Antibody Fv variants against protein Q58102

The surface that the binder covers on its target, the protein with UniProt accession Q58102, is made of helices, a stretch of strand and the nearby loops. The binder is an antibody Fv with a heavy chain (HC) and a light chain (LC).

Target sequence: LMDVHVLFSGGKDSSLSAVILKKLGYNPHLITINFGVIPSYKLAEETAKILGFKHKVITLDRKIVEKAADMIIEHKYPGPAIQYVHKTVLEILADEYSILADGTRRDDRVPKLSYSEIQSLEMRKNIQYITPLMGFGYKTLRHLASEFFILEEIKSGTKLSSDYEAEIRHILKERGESPEKYFPEHKQTRVVGLKKEI

Starting design: VH: EVQLVESGGGLVKPGGSLRLSCAASGFTFSDYYMNWVRQTPEKRLEWVAAINTRGSLIYFPDSVQGRFTISRDNAKNSLYLQMNSLRAEDTAVYYCAREPEFEEEYFDYWGQGTTVTVSS VL: DIVMTQTPLSLSVTPGQPASISCKSSQSLLHYQARTYLNWYLQKPGQSPQLLIYKVSNRFSGVPDRFSGSGSGTDFTLKISRVEAEDVGVYYCMQSINRPYTFGGGTKVEIK

Structure prediction before any mutation:
Amino acid sequence: LMDVHVLFSGGKDSSLSAVILKKLGYNPHLITINFGVIPSYKLAEETAKILGFKHKVITLDRKIVEKAADMIIEHKYPGPAIQYVHKTVLEILADEYSILADGTRRDDRVPKLSYSEIQSLEMRKNIQYITPLMGFGYKTLRHLASEFFILEEIKSGTKLSSDYEAEIRHILKERGESPEKYFPEHKQTRVVGLKKEI
Amino acid sequence: EVQLVESGGGLVKPGGSLRLSCAASGFTFSDYYMNWVRQTPEKRLEWVAAINTRGSLIYFPDSVQGRFTISRDNAKNSLYLQMNSLRAEDTAVYYCAREPEFEEEYFDYWGQGTTVTVSS
Amino acid sequence: DIVMTQTPLSLSVTPGQPASISCKSSQSLLHYQARTYLNWYLQKPGQSPQLLIYKVSNRFSGVPDRFSGSGSGTDFTLKISRVEAEDVGVYYCMQSINRPYTFGGGTKVEIK
């Protein structure tokens, strides 16, 4: 079995990516990124136990999300900042792991590498970068997620989501900004159980 | 076929209480968020309550916060709205509405509605 | 709360002719991941509202292709390419980017 390192937030997309890779014969190792701002990884740790995959938290330089906050304040929009963080994380992990994956979807705009960016990353770092959800439309992904997972909404205003947003929101607050000005309050989910054996 | 059937509406004096029910069939009720939406006599639509699939998360706008309670019984495929301290502005047709659990923040199916009239 | 403003308040259309309804929001409905949370409902006479279009431009199951939605940010449009007798009723837009979810005031479409 080939080992694959999956960027993992504990949400339905990163969880579904791990499940698909397992079904395809890979051995998934889940990685949650933290920047040392708050312990945002705790819900992802719980979800990894539910899924039964090995899981690691990797702490990267806080300066990465400090720069992301700078970008948001300057541009008044978080998209470029989230893209910057994701690309930076992938560059760093590519030095350590030969097969990387994440939960990027066909209908996502950010974070999402273009074809040429993927090609450059793979060639420069001599790795494979796999986006298992890219071949599926929205309706199929919804169906697959509902087949495998019991989902729960993350309570509005929580600071414990394991994506990049939670720590960036915290930095914005430290700087006297209102994160709600940049990040809409919308339904976020996590996997709290399984409906099917993986 | 998805069906949502509301009941429990009626005439009530200001300060009174009513309990609305919504019976669901034709789908797995426990997989969906459920909402109450009301339509005023002026034909304006107002969202008034939401409850997640398990009943562990509940949401209200300020206009009804503290006066209304939403609950569900997944074993009976039923949604409830307890309305207390009713006011004239609560006069409306009350609909239950189904909201898919994830990535779907819209109401895909609505019931036929039940009328609540708050009048002296 | 996000205020949703619809124009016109009513619209009288000759059968077979196009119709266009505008919906404007007081705040952007765009999530930075490129998801925009604007939905359209139709309430036919004597009926409850029914979902027509979700997330700007996605037709719900069974909705004819003469209905189309477009727009971005704060400005959205519902178009009916050729109005039919069955299309009469009140059209509502709704934002679902933030709770409380809020509706436009409605646009009544009638046949001349």

Numbering is sequential along each chain, and numbered residues without HC or LC belong to the target. All structures and binding outcomes here are computed predictions, untested by experiment. Each round changes the baseline, the best design so far, and is compared with it.

1. Hypothetically, would tyrosine in place of HC Asp31, valine in place of LC Leu30 and leucine in place of LC Tyr32 make binding worse or better? Worse, by prediction. Neither the starting design nor this variant can be placed reliably on the target, so contacts cannot explain the result.

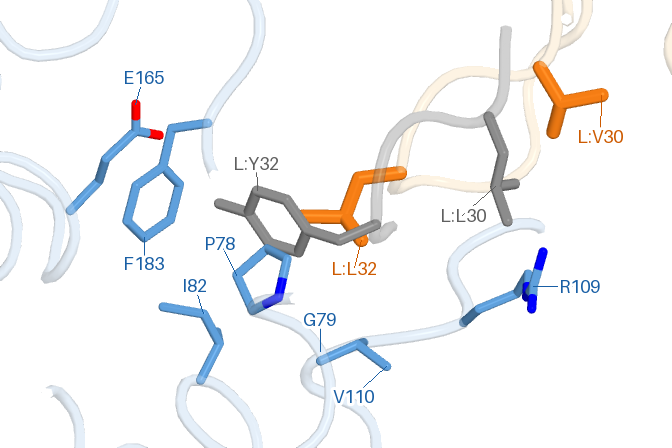
Leucine in place of LC Tyr32 and valine in place of LC Leu30 (old side chains gray, new orange), with target residues including Pro78, Ile82 and Phe183 in blue. Each close-up shows one of several predicted models, with close polar atoms joined by dashes; the description keeps to bonds found in a majority of the models.

2. Does tryptophan in place of both HC Phe102 and HC Glu103 enhance binding? No, it reduces predicted binding. The pose is uncertain before and after, and the effects of the two changes cannot be separated.

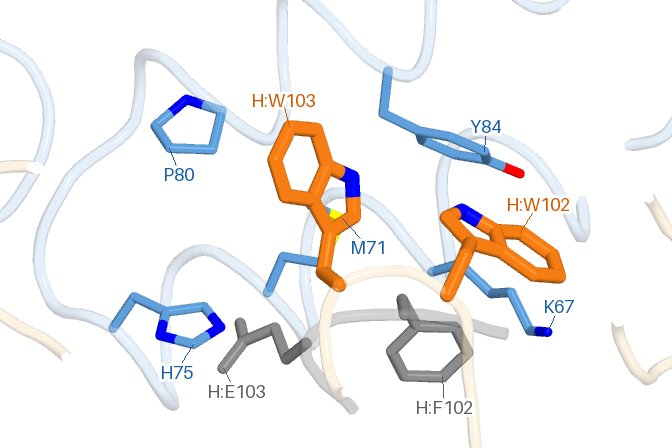
Tryptophan in place of HC Phe102 and HC Glu103, with the old binder laid onto the new pose near target Met71, His75 and Tyr84.

3. Is tyrosine in place of LC His31, with glutamine in place of LC Tyr32, beneficial, detrimental or neutral? Detrimental, as modelled. Again there is no dependable pose to interpret, and the starting design remains the baseline.

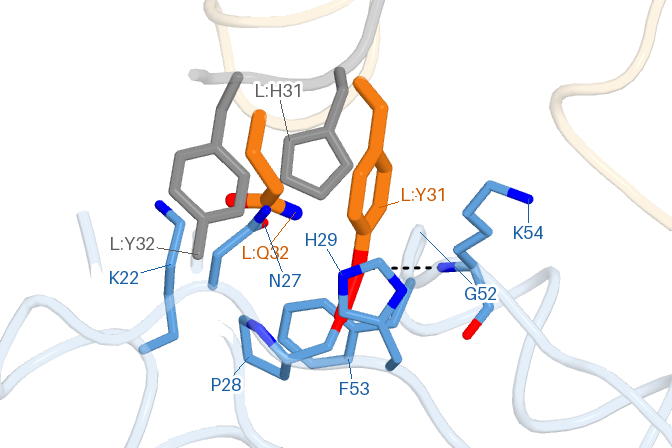
Tyrosine in place of LC His31 and glutamine in place of LC Tyr32, with the old binder laid onto the new pose near target Asn27, His29 and Phe53.

4. Would tryptophan in place of HC Glu101, glycine in place of LC Ala34 and glutamine in place of LC Asn98 make binding worse or better? Better, by prediction, and all three enter the baseline. A credible pose now appears: HC Trp101 in CDR-H3 rests against Leu151, LC Gln98 in CDR-L3 lies against Glu185, and LC Gly34 in CDR-L1 grazes Arg109. An aromatic ring plausibly suits leucine better than a carboxylate does, but no single change can take the credit.

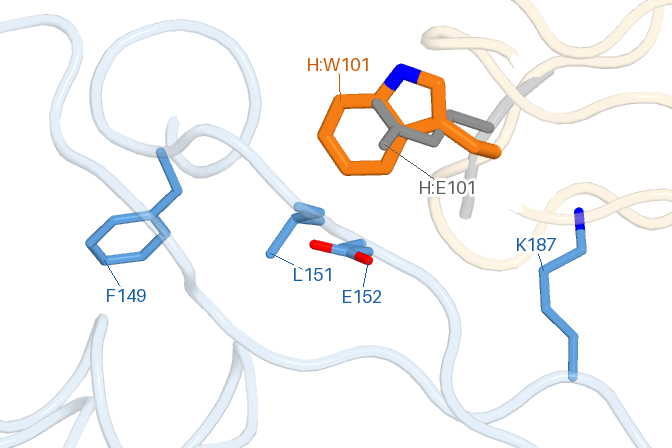
Tryptophan in place of HC Glu101, with target Phe149, Leu151, Glu152 and Lys187.

5. Does tryptophan in place of LC Leu30, with valine in place of LC Arg99, enhance binding? No, it is expected to reduce it. In the baseline, LC Leu30 brushes Tyr77 and Arg109, while LC Arg99 forms a salt bridge with Glu153 despite the like charge of nearby Lys187. The variant has no reliable pose, perhaps because of the lost bridge, the added bulk or both.

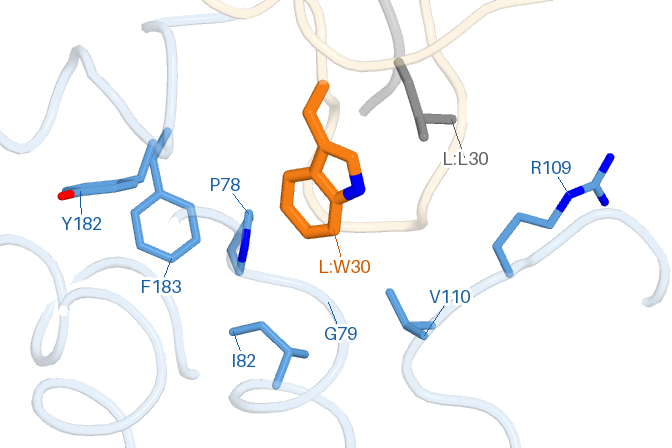
Tryptophan in place of LC Leu30, with target residues including Pro78, Arg109 and Phe183.

6. Which describes tryptophan in place of LC Arg35 plus valine in place of LC Arg99: beneficial, detrimental or neutral? Detrimental, as computed. LC Arg35 in CDR-L1 pairs with Asp107 and Asp108 in the baseline, although it sits near Arg105. With both arginines gone, the pose becomes uncertain. Lost charge pairing is a likely cause, though neither this round nor the previous one isolates LC Arg99.

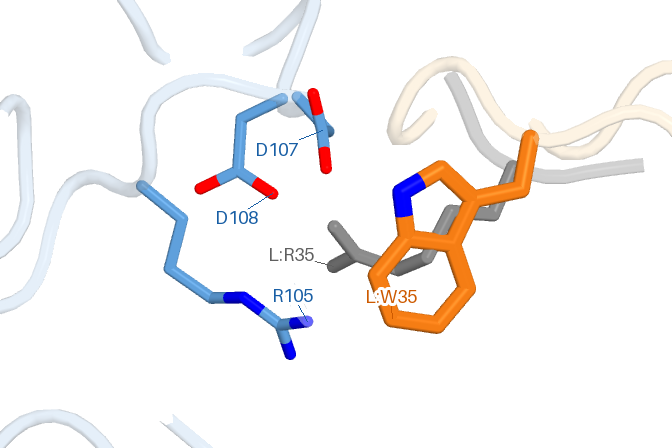
Tryptophan in place of LC Arg35, with target Arg105, Asp107 and Asp108.

7. Would arginine in place of LC Gln33 and aspartate in place of LC Lys55 make binding worse or better? Better, in the model, and both are carried forward. LC Arg33 keeps the glutamine's backbone hydrogen bond with Arg109 and adds a salt bridge with Glu165. In CDR-L2, LC Lys55 only skims Tyr138, and the aspartate makes no lasting contact. The new bridge may help, but other contacts shift too: LC Tyr32 meets Gly79, and LC Arg35 loses its bridge to Asp107.

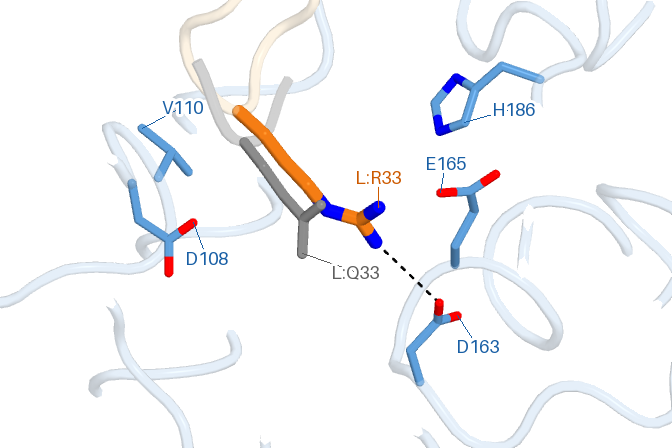
Arginine in place of LC Gln33, with target residues including Asp108, Asp163 and Glu165.

8. Does histidine in place of HC Leu57 enhance binding? No, it greatly reduces predicted binding. The leucine, in CDR-H2, leans on Glu153, whereas histidine touches both Glu152 and Glu153 and hydrogen-bonds to each. Elsewhere, HC Trp101 leaves Thr189, HC Glu104 loses a backbone hydrogen bond to Lys187, and LC Tyr32 leaves Gly79. The local gains may come at the expense of the wider fit.

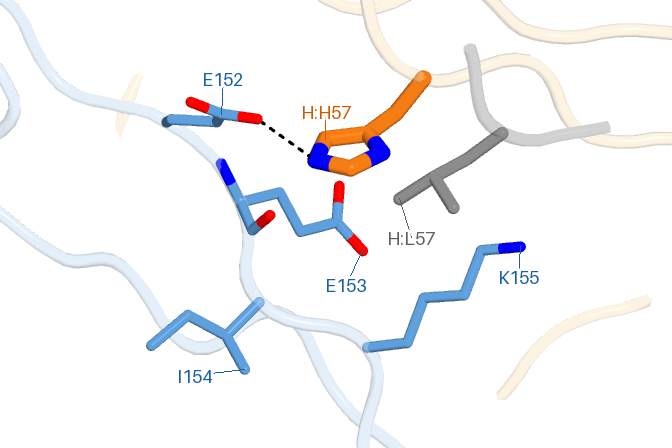
Histidine in place of HC Leu57, with target Glu152, Glu153, Ile154 and Lys155.

9. Is threonine in place of HC Leu57 beneficial, detrimental or neutral? Detrimental, by prediction. Threonine sits against Lys155 instead of Glu153. CDR-H3 gains some contacts, but HC Phe102 and HC Glu103 both part from Tyr138, which may account for the decline.

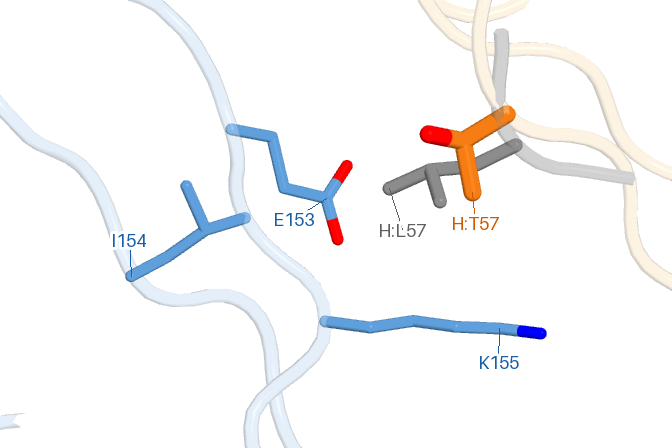
Threonine in place of HC Leu57, with target Glu153, Ile154 and Lys155.

10. Hypothetically, would glutamine in place of HC Phe102 make binding worse or better? Neither: predicted binding is about the same, and the baseline stays. The phenylalanine nestles among Lys12, Tyr138, Arg142, Ala145 and Leu151. Glutamine keeps contact with Arg142 and hydrogen-bonds to Lys12 and Ser146, so polar bonds seem to make up for lost packing.

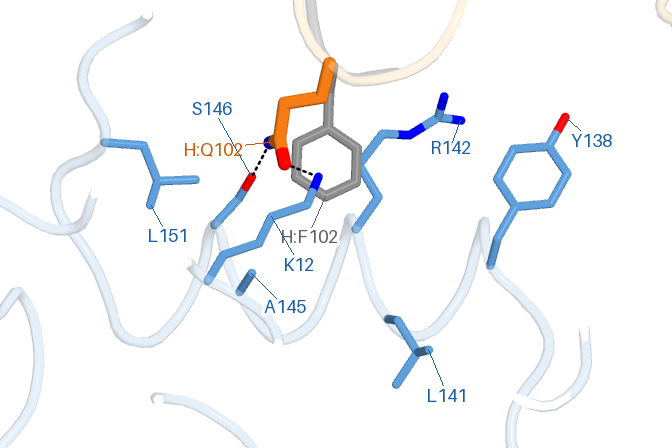
Glutamine in place of HC Phe102, with target residues including Lys12, Tyr138, Arg142 and Ser146.

11. Does asparagine in place of HC Leu57 enhance binding? Yes, it enhances predicted binding and joins the baseline. Where leucine presses on Glu153, asparagine only brushes Glu152, Glu153 and Lys155. Its neighbours engage instead, with HC Ser56 hydrogen-bonding to Glu152 and HC Tyr59 lying against Glu153. Smaller than histidine and lacking threonine's branch beside the backbone, asparagine may let the loop settle along this strand.

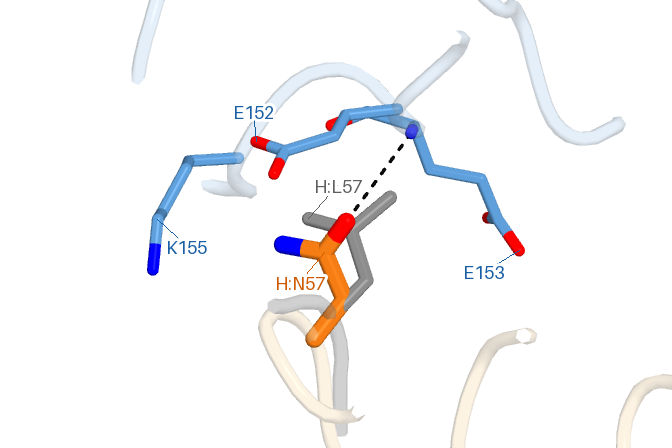
Asparagine in place of HC Leu57, with the old binder laid onto the new pose near target Glu152, Glu153 and Lys155.

12. Which describes asparagine in place of LC Arg33: beneficial, detrimental or neutral? Strongly detrimental, as modelled. In the current baseline the arginine pairs with Asp163 and retains its backbone bond with Arg109. Asparagine leaves no trustworthy pose, which suggests that length and positive charge matter here.

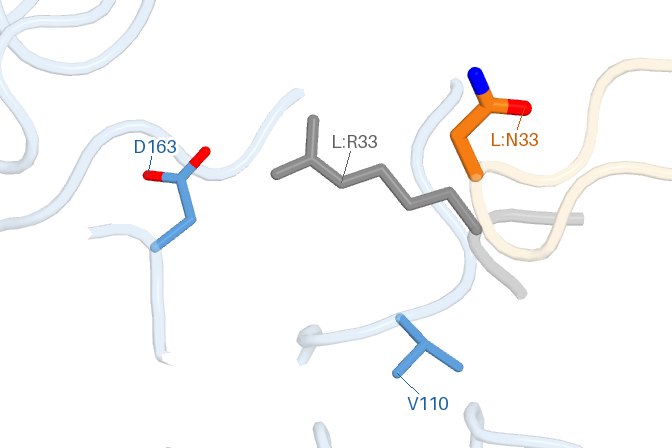
Asparagine in place of LC Arg33, with target Val110 and Asp163.

13. Would glutamate in place of HC Tyr33 and valine in place of LC Arg33 make binding worse or better? Far worse, by prediction. HC Tyr33 in CDR-H1 hydrogen-bonds to Glu153, whereas glutamate brings a like charge beside it, although it pairs with Lys187. LC Val33 keeps the backbone bond and touches Lys159 but cannot bridge to Asp163. Either change could contribute to the drop.

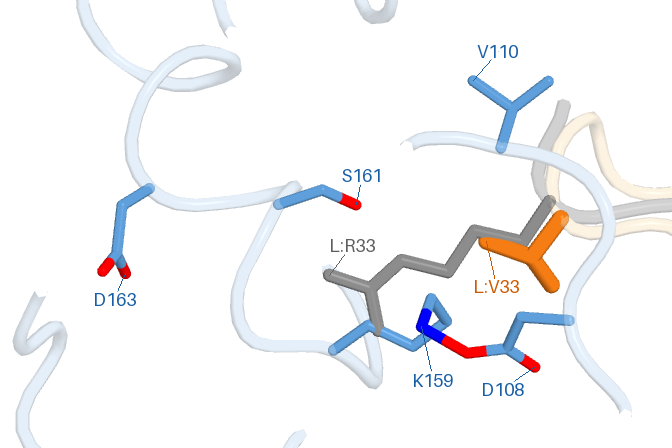
Valine in place of LC Arg33, with target residues including Val110, Lys159 and Asp163.

14. Does tryptophan in place of HC Glu103, with tyrosine in place of LC His31, enhance binding? No, computed binding falls sharply. HC Glu103 forms salt bridges with Lys12 and Arg105, which tryptophan trades for packing against Lys12, Tyr138, Arg142 and Leu151, while HC Phe102 loses its hold on Tyr138. LC Tyr31 keeps the histidine's contact with His186 and adds hydrogen bonds to it and Glu165. The lost bridges may outweigh these gains, though neither change is tested alone.

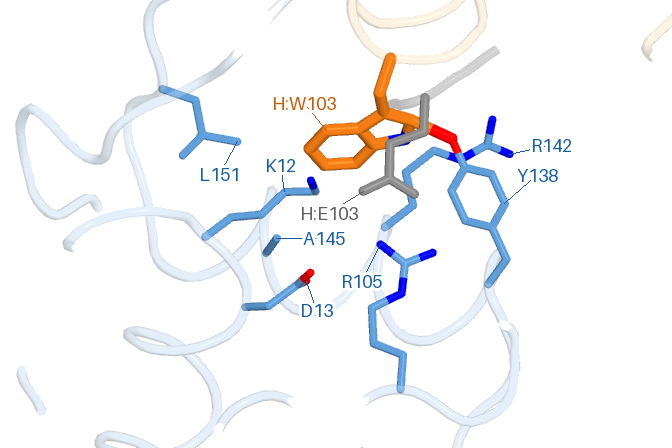
Tryptophan in place of HC Glu103, with target residues including Lys12, Arg105, Tyr138 and Arg142.

The best design overall is the variant from round 11, which carries HC Asn57, HC Trp101, LC Arg33, LC Gly34, LC Asp55 and LC Gln98. It ranks far above the start in predicted binding, and its interface is modelled with moderate confidence.

Final design: VH: EVQLVESGGGLVKPGGSLRLSCAASGFTFSDYYMNWVRQTPEKRLEWVAAINTRGSNIYFPDSVQGRFTISRDNAKNSLYLQMNSLRAEDTAVYYCAREPWFEEEYFDYWGQGTTVTVSS VL: DIVMTQTPLSLSVTPGQPASISCKSSQSLLHYRGRTYLNWYLQKPGQSPQLLIYDVSNRFSGVPDRFSGSGSGTDFTLKISRVEAEDVGVYYCMQSIQRPYTFGGGTKVEIK

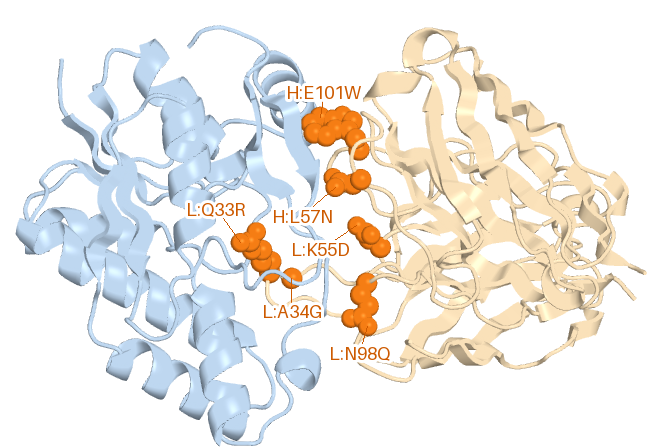
The whole final complex, with the target pale blue, the binder pale orange and side chains that differ from the start as orange spheres.

Against this target, the predictions favor matched charges: LC Arg33 by Asp163, LC Arg99 by Glu153, HC Arg54 by Glu152, HC Glu103 by Lys12 and Arg105, and HC Glu105 by Lys187. Aromatic side chains supply much of the packing, with HC Trp101 on Leu151, HC Tyr33 and HC Tyr59 on Glu153, and LC Tyr32 among Tyr77, Pro78, Ile82 and Phe183. HC position 102 accepts phenylalanine or glutamine, while HC position 57 does best with a lightly touching asparagine.

The predictions argue against histidine or threonine at HC position 57, and against swapping salt-bridging residues for neutral ones, even when the replacement makes new contacts.